# A minibinder against a MoaD family protein

The target was a MoaD family protein from Eggerthellaceae.

Target sequence: MLVKFFATYRQIAGCKSCDVPAPQDVLALMEELSKRWPEFRNLILNEDGTDKGDDVIIMVNGRHIEHLEGVATPLTEQDYVAVTPLVAGG

Starting binder: SRREEVRRLFEEFVRHFERGEKREAQRYLIAFLLLASPEELRAYLRYLRRRYGEKARAYYRLFSDALQ

Backbone model:
């Protein structure tokens, strides 16, 4: 399963994209990314294991997870996931 | 069509961006960046730079990331 990083998350992962064996759902993906790159843990997950919500944007096949099943959105090997911080914009 | 959806996503991005709705704006922009062709990415980036200049600076890196 392809995961693409944007903005500062590219620096954390050291790549623009990576291949990750498709976990059960988006939450399991966030846990796997946090294991592979410990710096992600505090950026994307709360201490209780829930997602950071407002500070991270996760897209599955071009759709934001809030329009799917949130962090419970199931994943397959054919899915394309994008992970990005909310940029300081304006 | 794909081209129409690309245009719609970018227009939604601009609408939210102009209202200061940062999270919504970026969600539409990322969806647009993942759907648009490289040629469309370059054309819409030129429009964004010309129309908004420094106001949209935070988003220009995301276009570069999408093209790479």

All structures and binding outcomes here are computed predictions, with no experiment behind them.

## The surface around target F6 and V87

The first candidate made three replacements in the binder: I to F at position 30, R to S at position 61 and L to I at position 62. The short version was that binding was likely far worse than for the template, the best design so far and at this point the starting binder.

In the template, I30 on helix 2 lay against target F6, M59 and T84. On helix 4, R61 touched target A7, and L62 met F6 and V87. The candidate could not be placed reliably on the target, so its contacts were unknown. Reshaping both side chains beside F6 may have spoiled the fit, but no single replacement could be blamed.

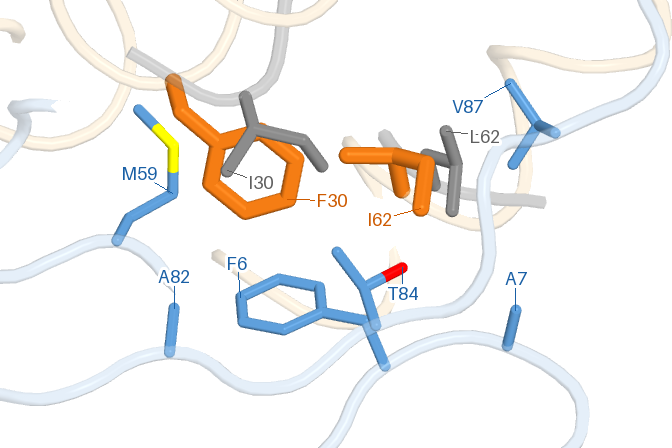
I to F at position 30 and L to I at position 62, near target F6, M59, T84 and V87, with old side chains gray, new ones orange and target residues blue. These views use one predicted model apiece and draw its polar contacts as dashes; the description keeps to bonds found in a majority of the models.

When A to P at position 58 was applied, predicted binding stayed about the same. Proline rested against target V87 and A88 just as alanine had, suggesting that either compact side chain suited this spot on helix 4. Binder Q68 lost a backbone hydrogen bond to target K16 at no evident cost. The template stayed.

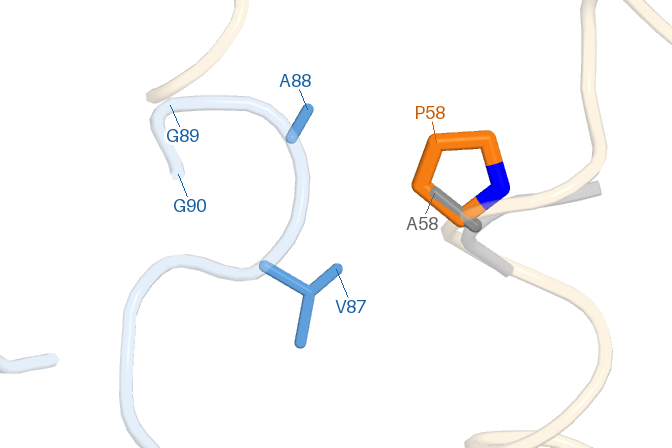
A to P at position 58, with target V87, A88, G89 and G90.

The candidate with K to T at position 55, modelled in complex with the target, seemed no different as a binder. Neither residue at this helix 4 position made lasting contact with the target, so the lost charge probably mattered little. The replacement was not kept.

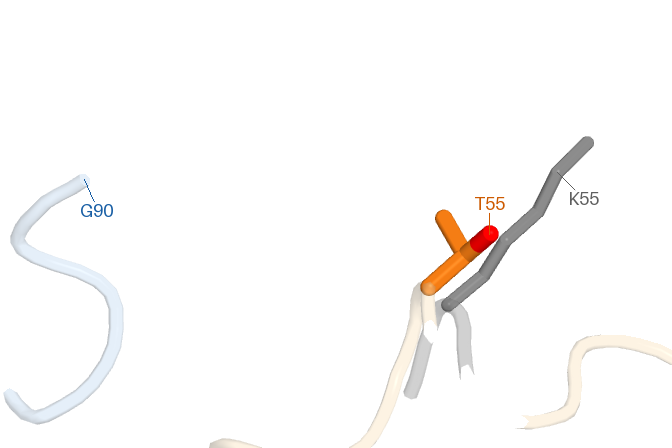
K to T at position 55, with target G90.

## Helix 2 beside target I57 and H64

The candidate with R to I at position 27 was predicted to be a far better binder than the template. Arginine had lain along target I57 and H64 and formed a salt bridge with E66. Isoleucine gave up that bridge, kept the other contacts and added target M59, while binder R23 gained a hydrogen bond to H64.

The site appeared to value nonpolar packing above the charge pair. Exposed salt bridges compete with water and often contribute little, whereas a branched hydrocarbon can shield residues such as I57 and M59. This candidate became the template.

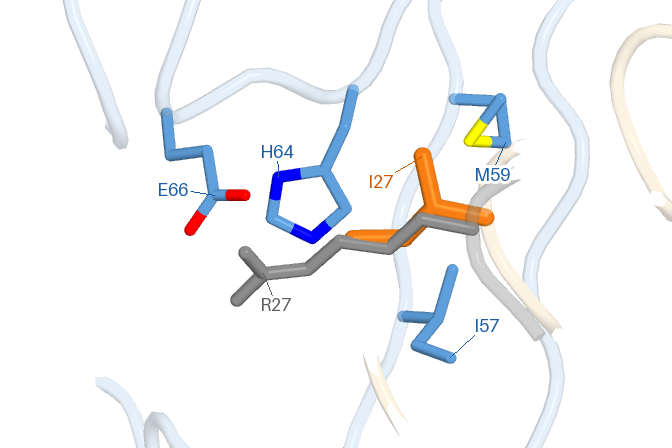
R to I at position 27, with target I57, M59, H64 and E66.

Together, R to Q at position 23 and R to Y at position 61 pushed predicted binding downward. Binder R23 had made a hydrogen bond to target H64 and a salt bridge to E66; glutamine instead touched and hydrogen-bonded to D54. R61 had hydrogen-bonded to target Q11 and the A7 backbone, but tyrosine found no stable partner. Losing the reach of either arginine might have explained the decline, and both replacements were dropped.

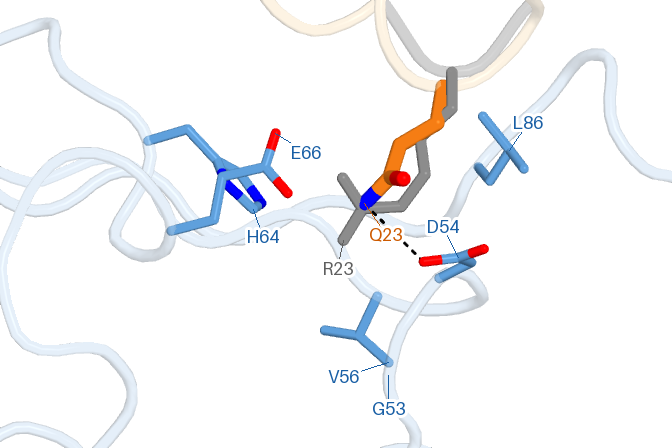
R to Q at position 23, with target G53, D54, H64, E66 and L86.

## The loops and rim of the interface

Set against the template, the candidate with E to R at position 21 was expected to bind about equally well. This binder loop residue had no sustained contact with the target in either form, which probably explained why even a charge reversal went unnoticed. The template was unchanged.

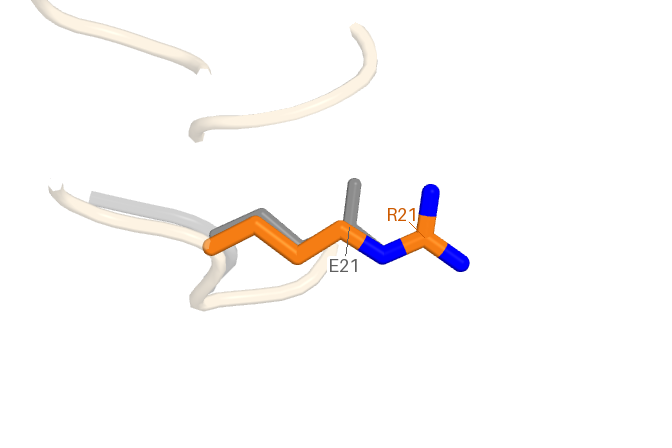
E to R at position 21, with no target residue near enough to be drawn.

The next candidate combined K to L at position 22, A to P at position 58 and Q to D at position 68. In short, binding was likely better.

At the binder's C terminus, glutamine had only grazed target R10 and K16, whereas aspartate formed salt bridges with both. P58 settled against target V87 and A88, which alanine had only brushed in this template. L22 gave up lysine's hydrogen bond to the A88 backbone and merely skimmed target L86 and G89. An acid between two basic residues was a plausible source of the gain, but the candidate did not isolate it. All three replacements entered the template.

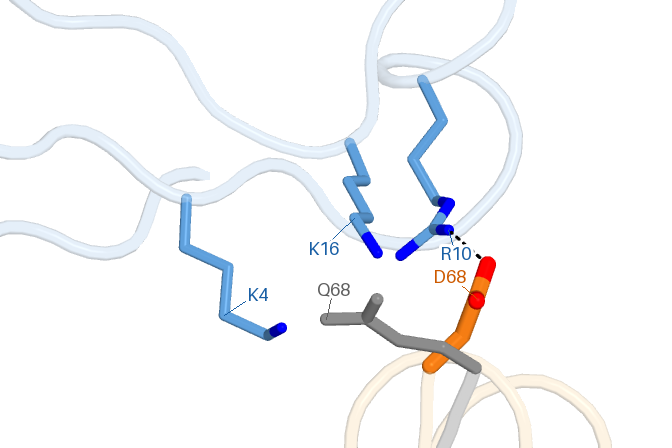
Q to D at position 68, with target K4, R10 and K16.

## The central patch and helix 4

With I to L at position 27, binding was predicted to weaken. Leucine retained target I57 and H64 but missed M59, and binder I30 lost target F6, although R23 picked up L86. The two isomers differ in where they branch, so shape seemed to matter here as well as nonpolar character. Isoleucine stayed.

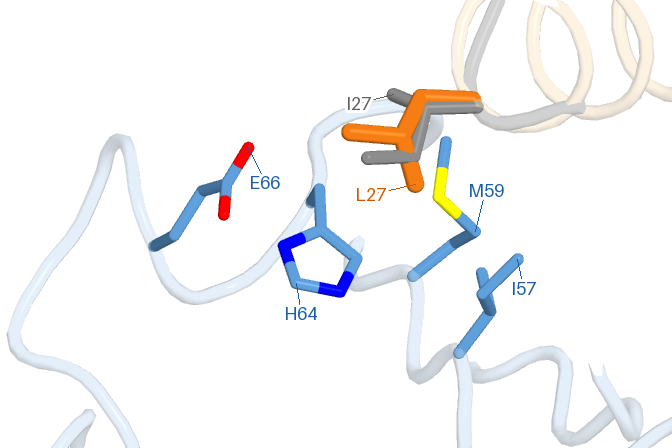
I to L at position 27, with target I57, M59, H64 and E66.

A candidate carrying I to V at position 27, P to K at position 58 and D to E at position 65 appeared to be a weaker binder when modelled. Valine preserved isoleucine's partners, but lysine reached only target A88, losing V87. Glutamate kept aspartate's packing and backbone hydrogen bonds, yet lacked the salt bridge to target R10, perhaps because its extra length misplaced the charge.

Binder Q26 also lost its hydrogen bond to target T84, and I30 lost F6. The cost could not be assigned to one replacement, and none was kept.

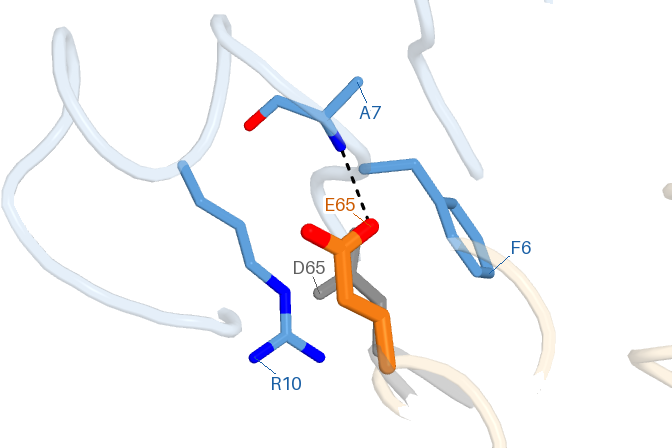
D to E at position 65, with target F6, A7 and R10.

The candidate with L to R at position 62 was computed to be a far worse binder than the template. Leucine had sat between target F6 and V87. Arginine kept F6 and hydrogen-bonded to the P85 backbone, but lost V87. Across the interface, binder R23 lost its links to target D54 and H64, and Q26 lost I57, though a few other contacts appeared. Placing a charge in this nonpolar site probably cost more than one hydrogen bond could repay. Leucine remained.

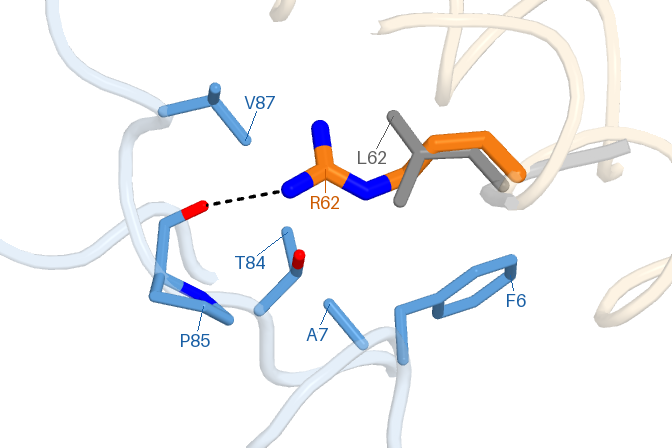
L to R at position 62, with target F6, A7, T84, P85 and V87.

Basically, I to V at position 30 left predicted binding where it was. The shorter valine touched only target M59, giving up F6 and T84, and binder I27 also lost M59. However, binder L34 gained M59 and A66 gained F6, so other residues may have compensated. The template kept isoleucine.

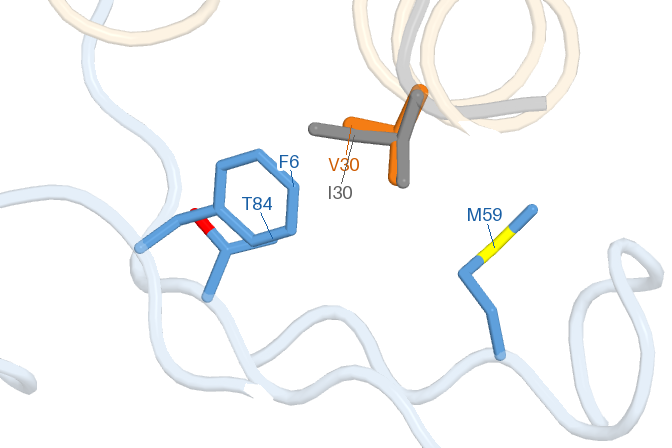
I to V at position 30, with target F6, M59 and T84.

Compared with the template, the candidate with L to S at position 22 and D to S at position 65 was expected to bind more weakly. S22 touched target A88, where leucine had made only glancing contacts nearby. S65 kept the packing and backbone hydrogen bonds but could not form a salt bridge with target R10, and binder R61 lost its hydrogen bond to the A7 backbone. Both replacements at position 65 had now removed that bridge in weaker candidates, which suggested it mattered, though neither was tested alone. The template stood.

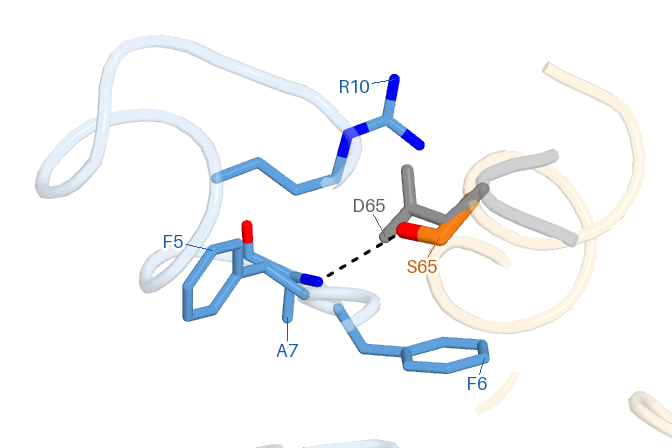
D to S at position 65, with target F5, F6, A7 and R10.

For E to R at position 24 together with I to M at position 30, the short version was likely better binding. Position 24 made no consistent target contact before or after. Methionine met the same target residues as isoleucine: F6, M59 and T84. Binder L34 gained target M59 and G62, and R23 gained L86, while the R23–H64 and Q26–T84 hydrogen bonds and the I27–M59 contact disappeared.

Flexible methionine may have let helix 2 settle more comfortably, although an indirect effect of the charge at position 24 could not be excluded. Both replacements were carried forward.

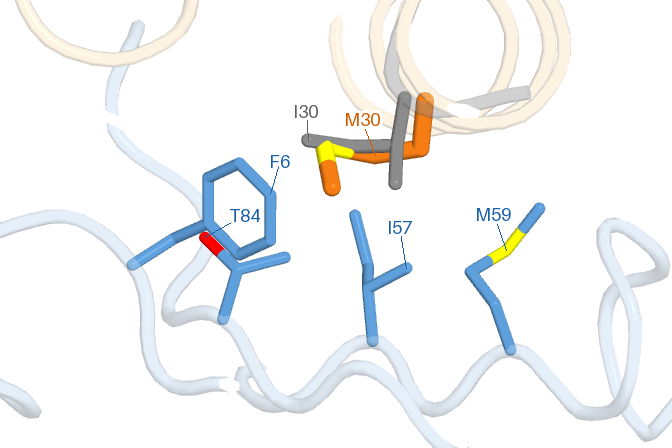
I to M at position 30, with target F6, I57, M59 and T84.

## The binder's tail and the target's C-terminal segment

When D to N at position 68 was applied, predicted binding held about steady. The salt bridges to target R10 and K16 gave way to a backbone hydrogen bond with K16. Those exposed charge pairs therefore seemed dispensable, casting doubt on them as the source of the earlier gain. The template retained aspartate.

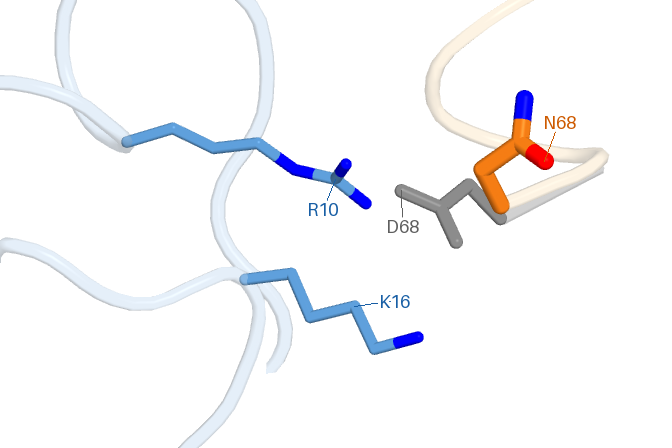
D to N at position 68, with target R10 and K16.

The candidate with L to F at position 22, Q to F at position 26 and M to Q at position 30 looked like a far weaker binder in the modelled complex. F22 extended from target A88 to G89 and G90. F26 added packing against target T84 and V87 but lost glutamine's hydrogen bonds to the P85 and V87 backbone. Q30 lost target F6 and put a polar amide beside M59.

Binder I27 also lost target I57, and P58 lost V87 and A88. Crowding by the rings or polarity at position 30 could have been responsible. All three replacements were discarded.

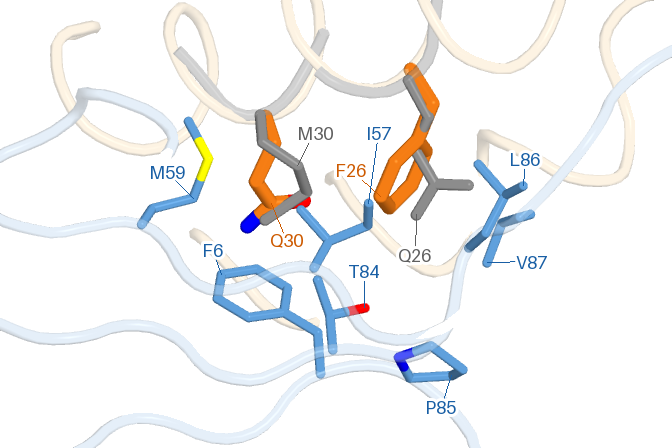
Q to F at position 26 and M to Q at position 30, with target F6, I57, M59, T84, P85, L86 and V87.

With Q to F at position 26 alone, the candidate was predicted to be about as good a binder as the template. The ring again traded backbone hydrogen bonds for packing across target I57, T84, L86 and V87, and binder I27 and P58 lost the same contacts. Binder R23 gained a salt bridge to target D54, and L34 reached F6.

The exchange seemed even, so the previous decline probably involved position 22, position 30 or the combination. Glutamine stayed.

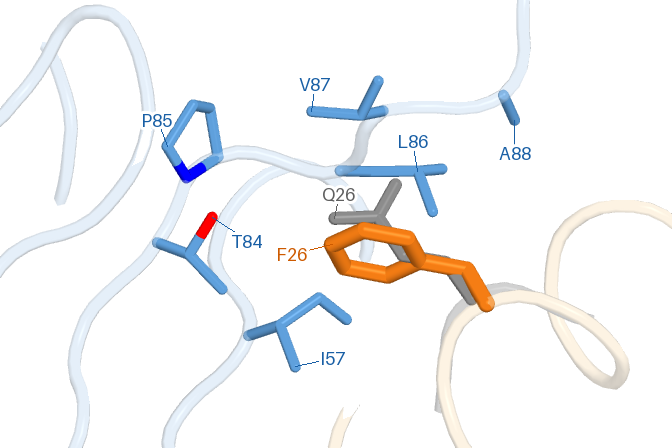
Q to F at position 26, with target I57, T84, P85, L86, V87 and A88.

## Around target D54 and A7

Combining R to P at position 23, A to R at position 31 and L to F at position 62 moved predicted binding downward. Proline kept target L86 but could not supply arginine's hydrogen bonds to the G53 and D54 backbone. R31 leaned on target M59, which alanine had only brushed, and F62 added A7 to leucine's partners, F6 and V87.

Binder I27 and P58 again lost packing, but those losses had been tolerated before. The missing hydrogen bonds, a charge beside M59 or a bulky ring might each have contributed. None of the replacements was kept.

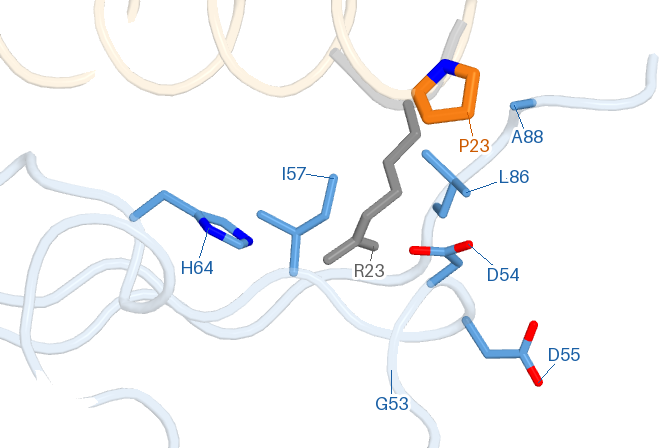
R to P at position 23, with target G53, D54, I57, H64 and L86.

Against the template, the candidate with L to G at position 22 and R to E at position 61 was expected to bind about the same. Glycine only skimmed target L86 and A88, where leucine had rested on A88. Glutamate grazed target A7 and lost arginine's hydrogen bonds to A7 and Q11, while binder Q26 regained its bond to T84. Both positions seemed tolerant, hinting that position 23 mattered more when both arginines were replaced earlier. The template was retained.

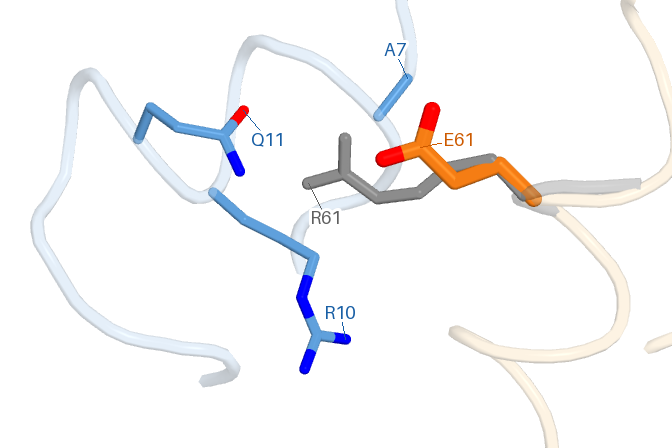
R to E at position 61, with target A7, R10 and Q11.

## What the target wants from a binder

The best design was the template established by E to R at position 24 and I to M at position 30. It also carried K to L at position 22, R to I at position 27, A to P at position 58 and Q to D at position 68. Its modelled interface was confident, and it was predicted to bind far better than the starting binder.

Final binder: SRREEVRRLFEEFVRHFERGELRRAQIYLMAFLLLASPEELRAYLRYLRRRYGEKARPYYRLFSDALD

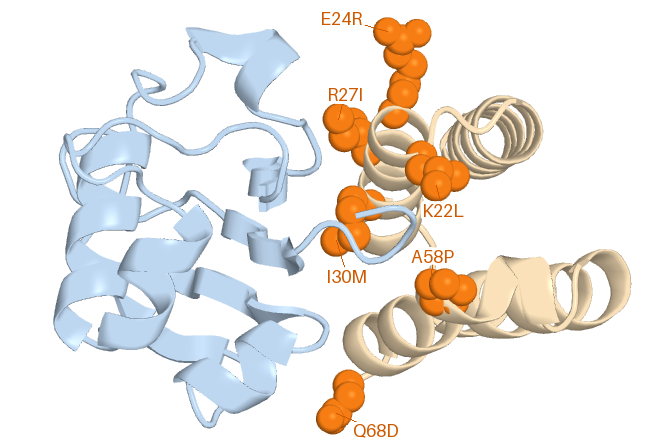
The whole final complex, with the target pale blue, the binder pale orange and side chains that differ from the start as orange spheres.

The predictions favored a nonpolar center covering target F6, I57, M59 and V87. The clearest preferences were isoleucine at binder position 27 and leucine at position 62. Position 30 accepted aliphatic side chains, with methionine in the best design, while L34 and a compact residue at position 58 completed the packing.

Around that center, the predictions leaned toward R23 near target D54 and toward D65 paired with target R10, although that evidence came from combined replacements. Position 26 accepted either glutamine's hydrogen bonds or phenylalanine's packing. Binder positions 21, 55 and 68 tolerated the changes tried alone, as did 22 and 61 when changed as a pair.

The predictions argued against arginine at position 27 or 62 and leucine at position 27, and less firmly against glutamine or phenylalanine at position 30. Overall, they favored a close nonpolar fit at the center over additional charge pairs at the rim.